Scientist: A tryptophan sits in a helix at the binding site of our target, a GIY-YIG nuclease family protein from an unclassified Leptolyngbya.

The target sequence is: MEPCLPLNDFLTTKHLAGIYCIHNIKNQRKYVGKACQSIGARMQVHFGLMTKGEHHAKLMQADFCGYGEDAFCYEVLDTLPIRANDTLFEVMEYFWINSLNPEYNTIKNSLLKHRFKERLASVRSKRRSLQKEIETLTQRIQVCTEDITTANQEIEHLSRWLKKRQQIMQP

The starting minibinder is: MEELLRATPVEEQQDILEAFRNGNKAEAYRRFLRYYRRLHPNASERQARADFQEFMRRLYIIYLAQ

Predicted starting complex, target first:
Amino acid sequence: MEPCLPLNDFLTTKHLAGIYCIHNIKNQRKYVGKACQSIGARMQVHFGLMTKGEHHAKLMQADFCGYGEDAFCYEVLDTLPIRANDTLFEVMEYFWINSLNPEYNTIKNSLLKHRFKERLASVRSKRRSLQKEIETLTQRIQVCTEDITTANQEIEHLSRWLKKRQQIMQP
Amino acid sequence: MEELLRATPVEEQQDILEAFRNGNKAEAYRRFLRYYRRLHPNASERQARADFQEFMRRLYIIYLAQ
């Protein structure tokens, strides 16, 4: 069970990196974000900006002003290693955005969508290369199988020859 | 989860990922269930949905995050 933390709790997640979700408990609207070093530090930025009325997520800012800070809480969706590369954080943020369809996230995730297309193309290219390697290895396995069959036939012929020679040589 | 990933062909994993990424989550879930029910015939719908979320999370990592 994942507890929902007060929006002003910066300490519990101070040393966690990962993906988080801010919830408005009054209307069930959500904001998904990432923190490469500290979720708590990132929450401190969110809380400060919304208190000042300066948050870029205009719908969330309006709801913060209208419902008050007690309507908001957050949870950790994934913890990730601080030394993980930026691509892992971006992909996992994109996964959670796709999974939860958060109302507060802006359409300006176009950079994330573009990066996803690039990564998918790269993975597909790598898949094609591996498929070609499998085809090559399969052909080599077939040759080896045929060679084993030939060797087994030769072993059988030599074994019969040796048995016949032993019979002839026995008194 | 590792057993399910091994039991699901790579081509199907990629088809499921593409359907989910394009917003066709119902199609992704139907494809997932073909393989999931073979391994977990007694799992509840709630458990299947939770495992689907974890399965999709793993596909994003495997195919998109290197």

How do they meet?

Colleague: Every structure and binding outcome here is computed, not measured. The binder's fourth helix lies against that tryptophan, target W96, and nearby V91, M92, Y94 and F95. Its second helix reaches toward target F116, R124 and R127. Each round is compared with the parent sequence, the best design so far.

Scientist: Take binder changes E11I and Y63F together. Better, worse or equivalent?

Colleague: Equivalent, as predicted. In helix 2, E11 only grazes target R127, while I11 rests against it. In helix 4, Y63 brushes target R119 and V123, while F63 makes a backbone hydrogen bond to R119. The parent sequence stays.

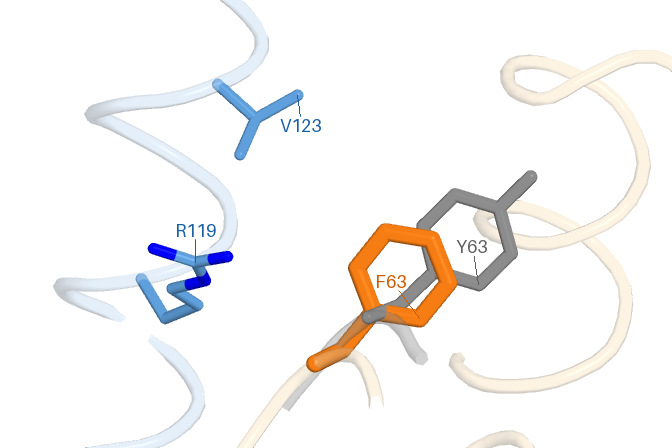
Y63F beside target R119 and V123, with the old side chain gray, the new one orange and target residues blue. Dashes in these pictures mark polar contacts in a single prediction; the discussion ignores those that don't recur across predictions.

Scientist: Are Q14S and E18H, in helix 2, an upgrade?

Colleague: No, a predicted downgrade. Q14 hydrogen-bonds to target R127 and E18 forms a salt bridge with R124, but the variant has no reliable docked position. Serine's shorter reach or the lost negative charge could be responsible.

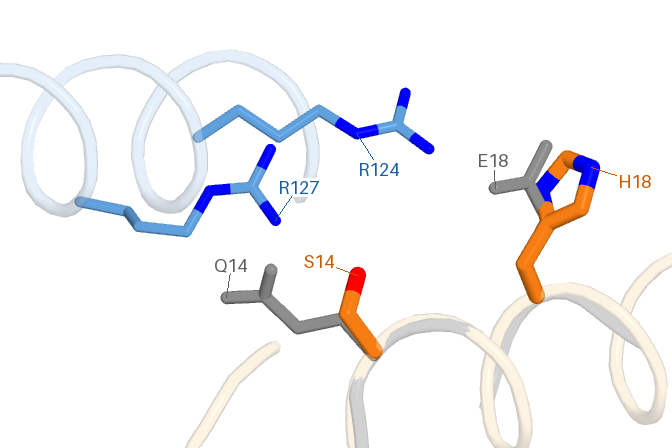
Q14S and E18H, overlaid on the parent pose, near target R124 and R127.

Scientist: Would you keep F20R, in the same helix, or drop it?

Colleague: Drop it; predicted binding suffers. F20 lies against target F95 and S99, whereas the arginine variant cannot be placed with confidence. A charge probably substitutes poorly for a hydrophobic ring there.

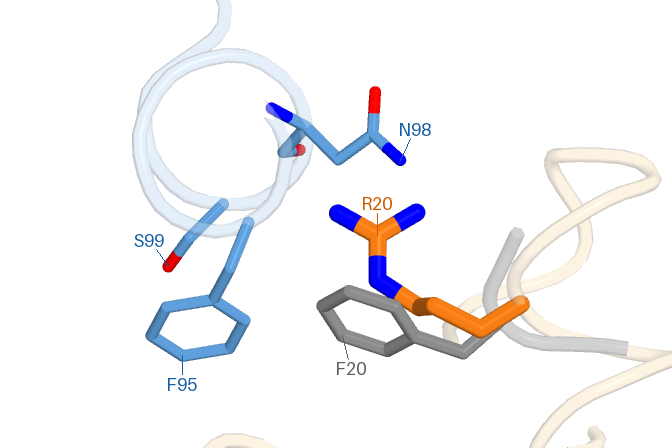
F20R, overlaid on the parent pose, near target F95, N98 and S99.

Scientist: What happens with F20I and R57E?

Colleague: Predicted binding decreases, and the docking becomes uncertain. R57, in helix 4, lies along target M92 and F95 and forms a salt bridge with D78. Glutamate could repel D78, but the ring at binder position 20 is also gone, so neither change takes the blame alone.

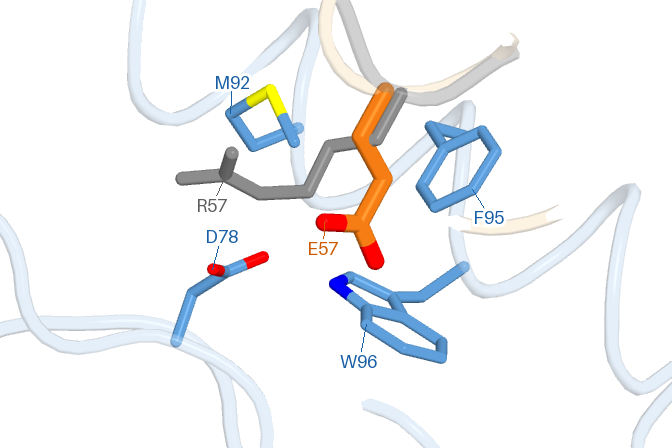
R57E, overlaid on the parent pose, near target D78, M92, F95 and W96.

Scientist: How does L64F, late in helix 4, compare?

Colleague: It is a worse binder in the model, with no dependable pose. L64 nestles against target V91 and F116, and its backbone hydrogen-bonds to R119. Phenylalanine is also hydrophobic, so shape may be the problem.

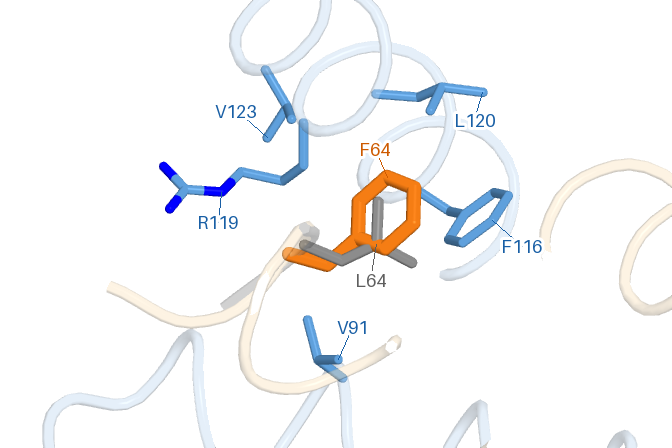
L64F, overlaid on the parent pose, near target V91, F116 and R119.

Scientist: Do Q14V and Y60K improve on the parent sequence?

Colleague: No, they are a computed step down, with no clear placement. Valine cannot make Q14's side-chain hydrogen bond to target R127. Lysine replaces a helix 4 ring that contacts target V91, Y94 and F95 and hydrogen-bonds to N98. Either could matter.

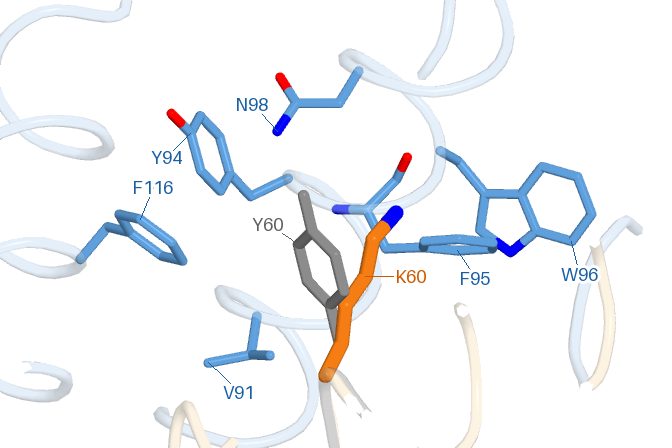
Y60K, overlaid on the parent pose, near target V91, Y94, F95 and N98.

Scientist: Keep or drop Y60K alone?

Colleague: Drop it; predicted binding weakens. This change is enough to unsettle the pose, presumably because a flexible, charged chain cannot cover that hydrophobic patch as a ring does.

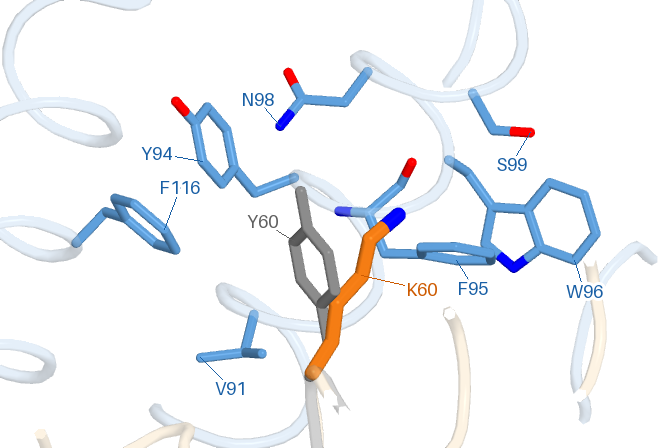
Y60K alone, overlaid on the parent pose, near target V91, Y94 and F95.

Scientist: Suppose we introduce R21S and L64E.

Colleague: Expected binding falls, and no convincing complex emerges. R21, in helix 2, and L64 both touch target F116. Serine offers little surface and glutamate puts charge on a hydrophobic patch, though their effects cannot be separated.

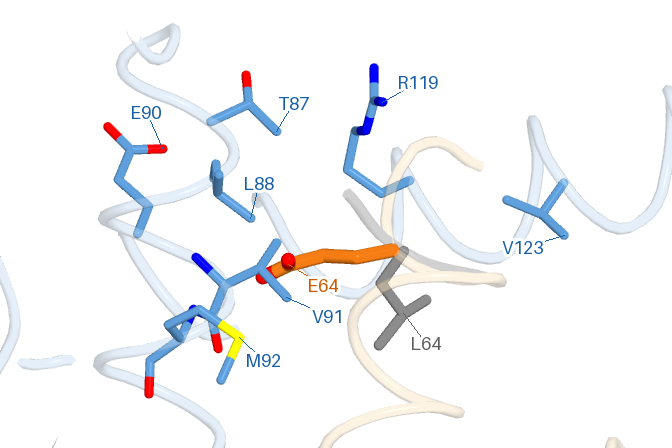
L64E, overlaid on the parent pose, near target L88, V91 and R119.

Scientist: Evaluate E11K with R57Y.

Colleague: A worse binder by prediction, with unresolved docking. Tyrosine cannot form R57's salt bridge with target D78, and lysine brings positive charge near target R127. Either or both may hurt.

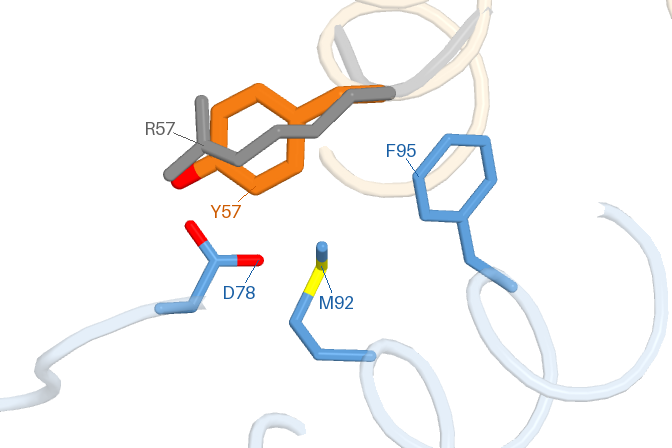
R57Y, overlaid on the parent pose, near target D78, M92 and F95.

Scientist: Is A48S, in helix 4, an upgrade?

Colleague: No, a predicted sideways move. Neither residue makes lasting contact with the target. Elsewhere, binder E18 loses its salt bridge with target R124, at no evident cost. The parent sequence is still the starting design.

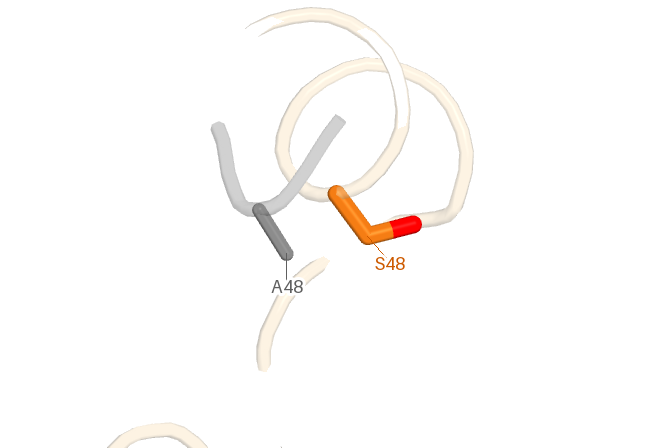
A48S, with no target residue close enough to draw.

Scientist: Would you keep L64K?

Colleague: Drop it; modelled binding suffers and the pose is doubtful. With ring, acid and base all faring poorly, the space by target V91 and F116 seems to suit leucine's shape and lack of charge.

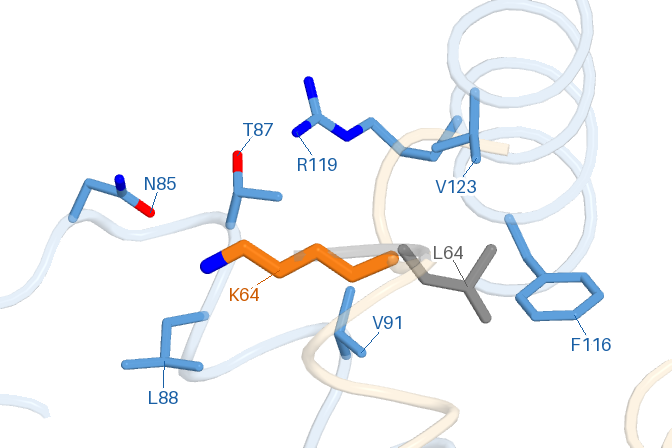
L64K, overlaid on the parent pose, near target V91, F116 and R119.

Scientist: What does R21I do?

Colleague: Predicted binding increases. Where arginine leans on target F116, isoleucine leans on K117. Along helix 2, V10 now touches target R127, while E11 gains a salt bridge and Q14 a hydrogen bond with R124. Removing positive charge from this basic neighborhood may let the helix settle. This becomes the parent sequence.

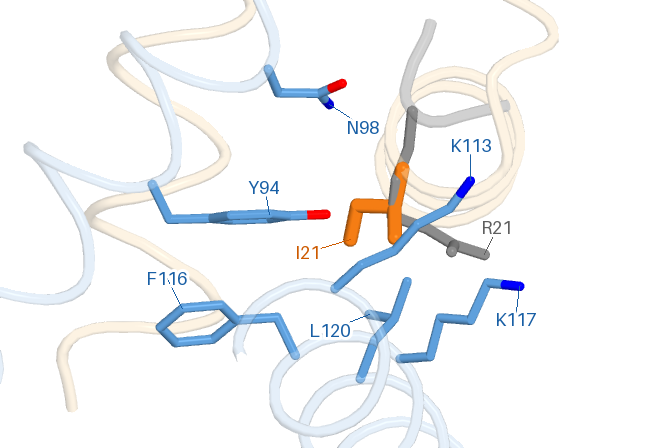
R21I near target K113, F116, K117 and L120.

Scientist: How do you rate E11D?

Colleague: Equivalent, in the model. E11 pairs with target R124 and R127, and the shorter aspartate only with R127. One salt bridge appears sufficient, and the parent sequence keeps E11.

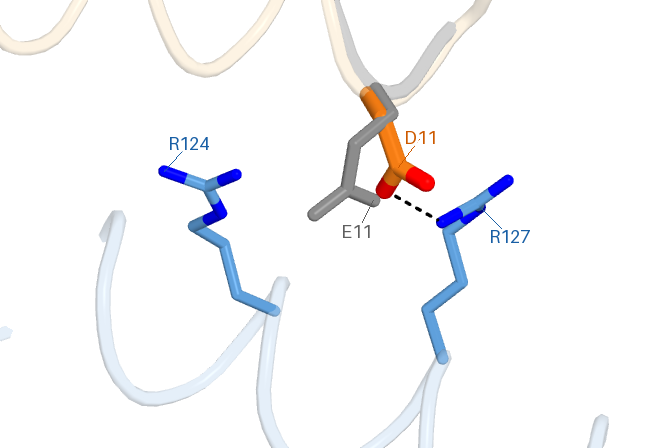
E11D near target R124 and R127.

Scientist: Are I21M and N22D an upgrade?

Colleague: Yes, a predicted upgrade. M21 reaches target F116 as well as K117, and next door D22 turns asparagine's hydrogen bond with K117 into a salt bridge. Binder F20 and K25 each lose a contact with target N98, and L64 one with R119. Added packing and charge pairing could both help, and both changes enter the parent sequence.

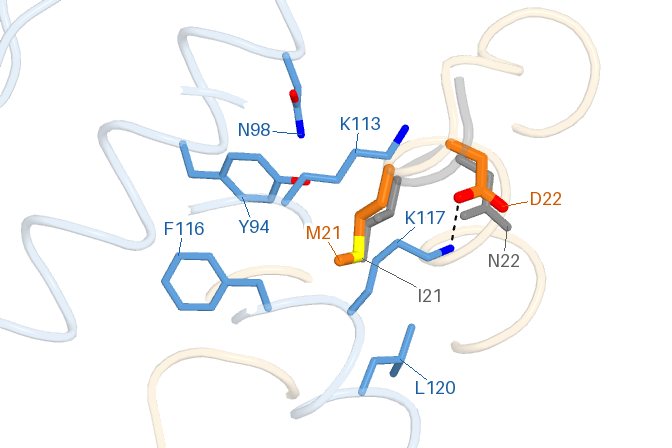
I21M and N22D near target K113, F116 and K117.

Scientist: Keep or drop Y60V?

Colleague: Drop it; predicted binding suffers badly. Valine still touches target V91 and F95 but loses Y94 and the hydrogen bond to N98, and several helix 2 contacts rearrange. Hydrophobicity alone seems inadequate without the ring's reach.

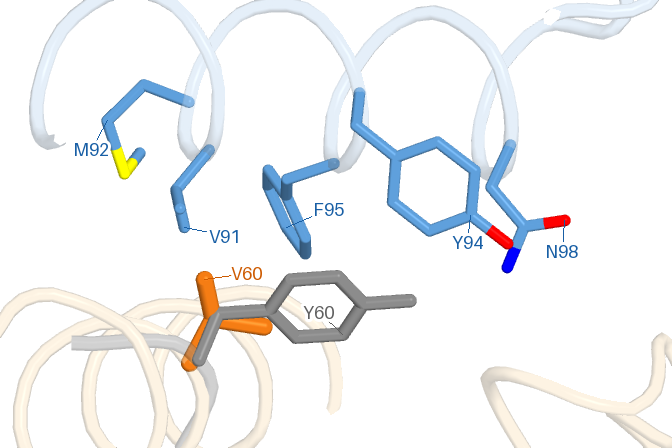
Y60V near target V91, Y94, F95 and N98.

Scientist: What happens if we introduce K25Y and A65G?

Colleague: Computed binding decreases sharply. K25, in helix 3, hydrogen-bonds to the backbone of target N98 and S99, while tyrosine holds only N98. A65, in the terminal loop, sits against target L88 and V91, while glycine merely skims T87 and V91. Binder L64 regains contact with target R119, but the two weakened attachments probably outweigh that, in unknown proportions.

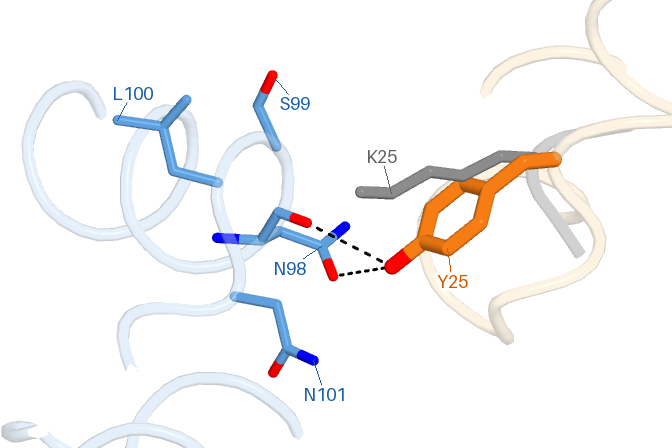
K25Y near target N98, S99, L100 and N101.

Scientist: Better, worse or equivalent for E11D with K25G?

Colleague: Worse, as predicted. D11 again pairs only with target R127, and G25 makes no lasting contact. Binder F20 also leaves target S99, though Q66 gains a backbone hydrogen bond to R119. E11D was neutral on an earlier parent sequence, so losing lysine's backbone bonds is the likelier cause.

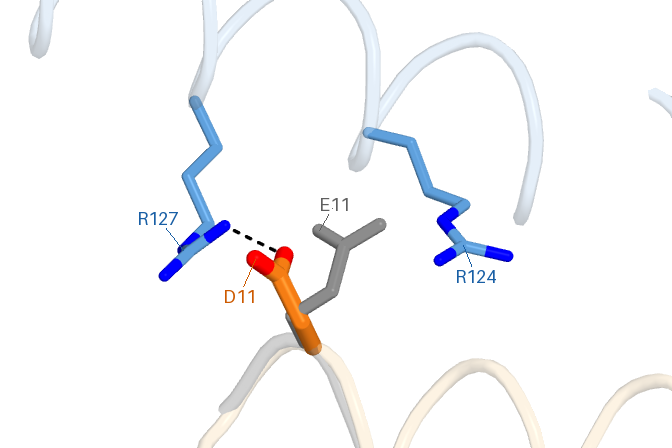
E11D near target R124 and R127.

Scientist: Is Y60F an upgrade?

Colleague: Yes, the prediction improves. Phenylalanine gives up V91 and the hydrogen bond to N98, but lies against target Y94, F95 and N98. Helix 2 shifts its contacts: Q14 and L17 meet target F116, and M21 gains a backbone hydrogen bond to K113, while some contacts with R124 and R127 disappear. The ring apparently matters more than the hydroxyl. This change is carried forward.

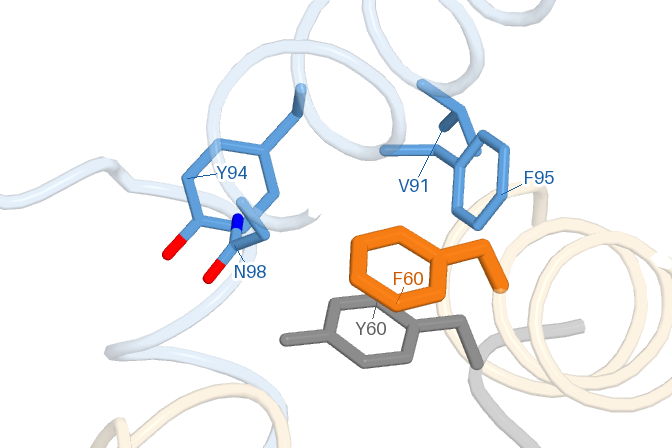
Y60F near target V91, Y94, F95 and N98.

Scientist: Which design is best overall?

Colleague: That one, carrying R21M, N22D and Y60F. It has a confidently modelled interface and is predicted to bind far better than the start.

Its sequence is: MEELLRATPVEEQQDILEAFMDGNKAEAYRRFLRYYRRLHPNASERQARADFQEFMRRLFIIYLAQ

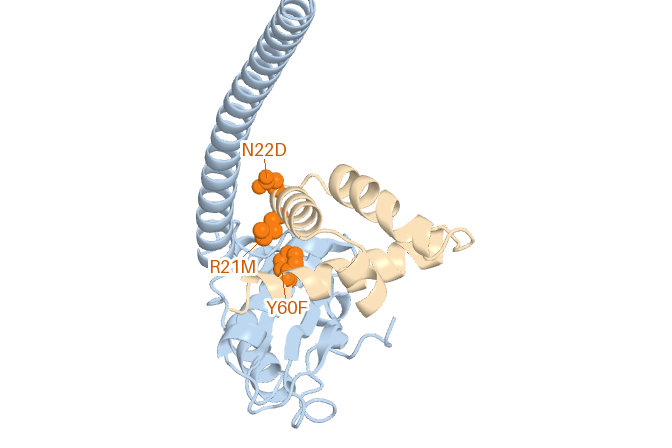
The final complex, with the target pale blue, the binder pale orange and side chains that differ from the start as orange spheres.

Scientist: So what does this target want from a binder?

Colleague: The predictions favor a hydrophobic center with well-matched charges around it. On the binder, that means phenylalanine at 60 against target Y94 and F95, leucine at 64 against V91 and F116, phenylalanine at 20 by N98 and S99, and an uncharged, hydrophobic side chain at 21 by F116 and K117.

With less certainty, since these changes came in pairs, they favor binder R57 for target D78, K25 for the N98 and S99 backbone, A65 beside V91, and acids at 18 and 22 facing the basic stretch of K113, K117 and R124. Binder positions 11, 48 and 63 tolerate some variation. Avoid positive charge at 20, 21, 60 or 64, a small side chain like valine at 60, and a bulky ring at 64.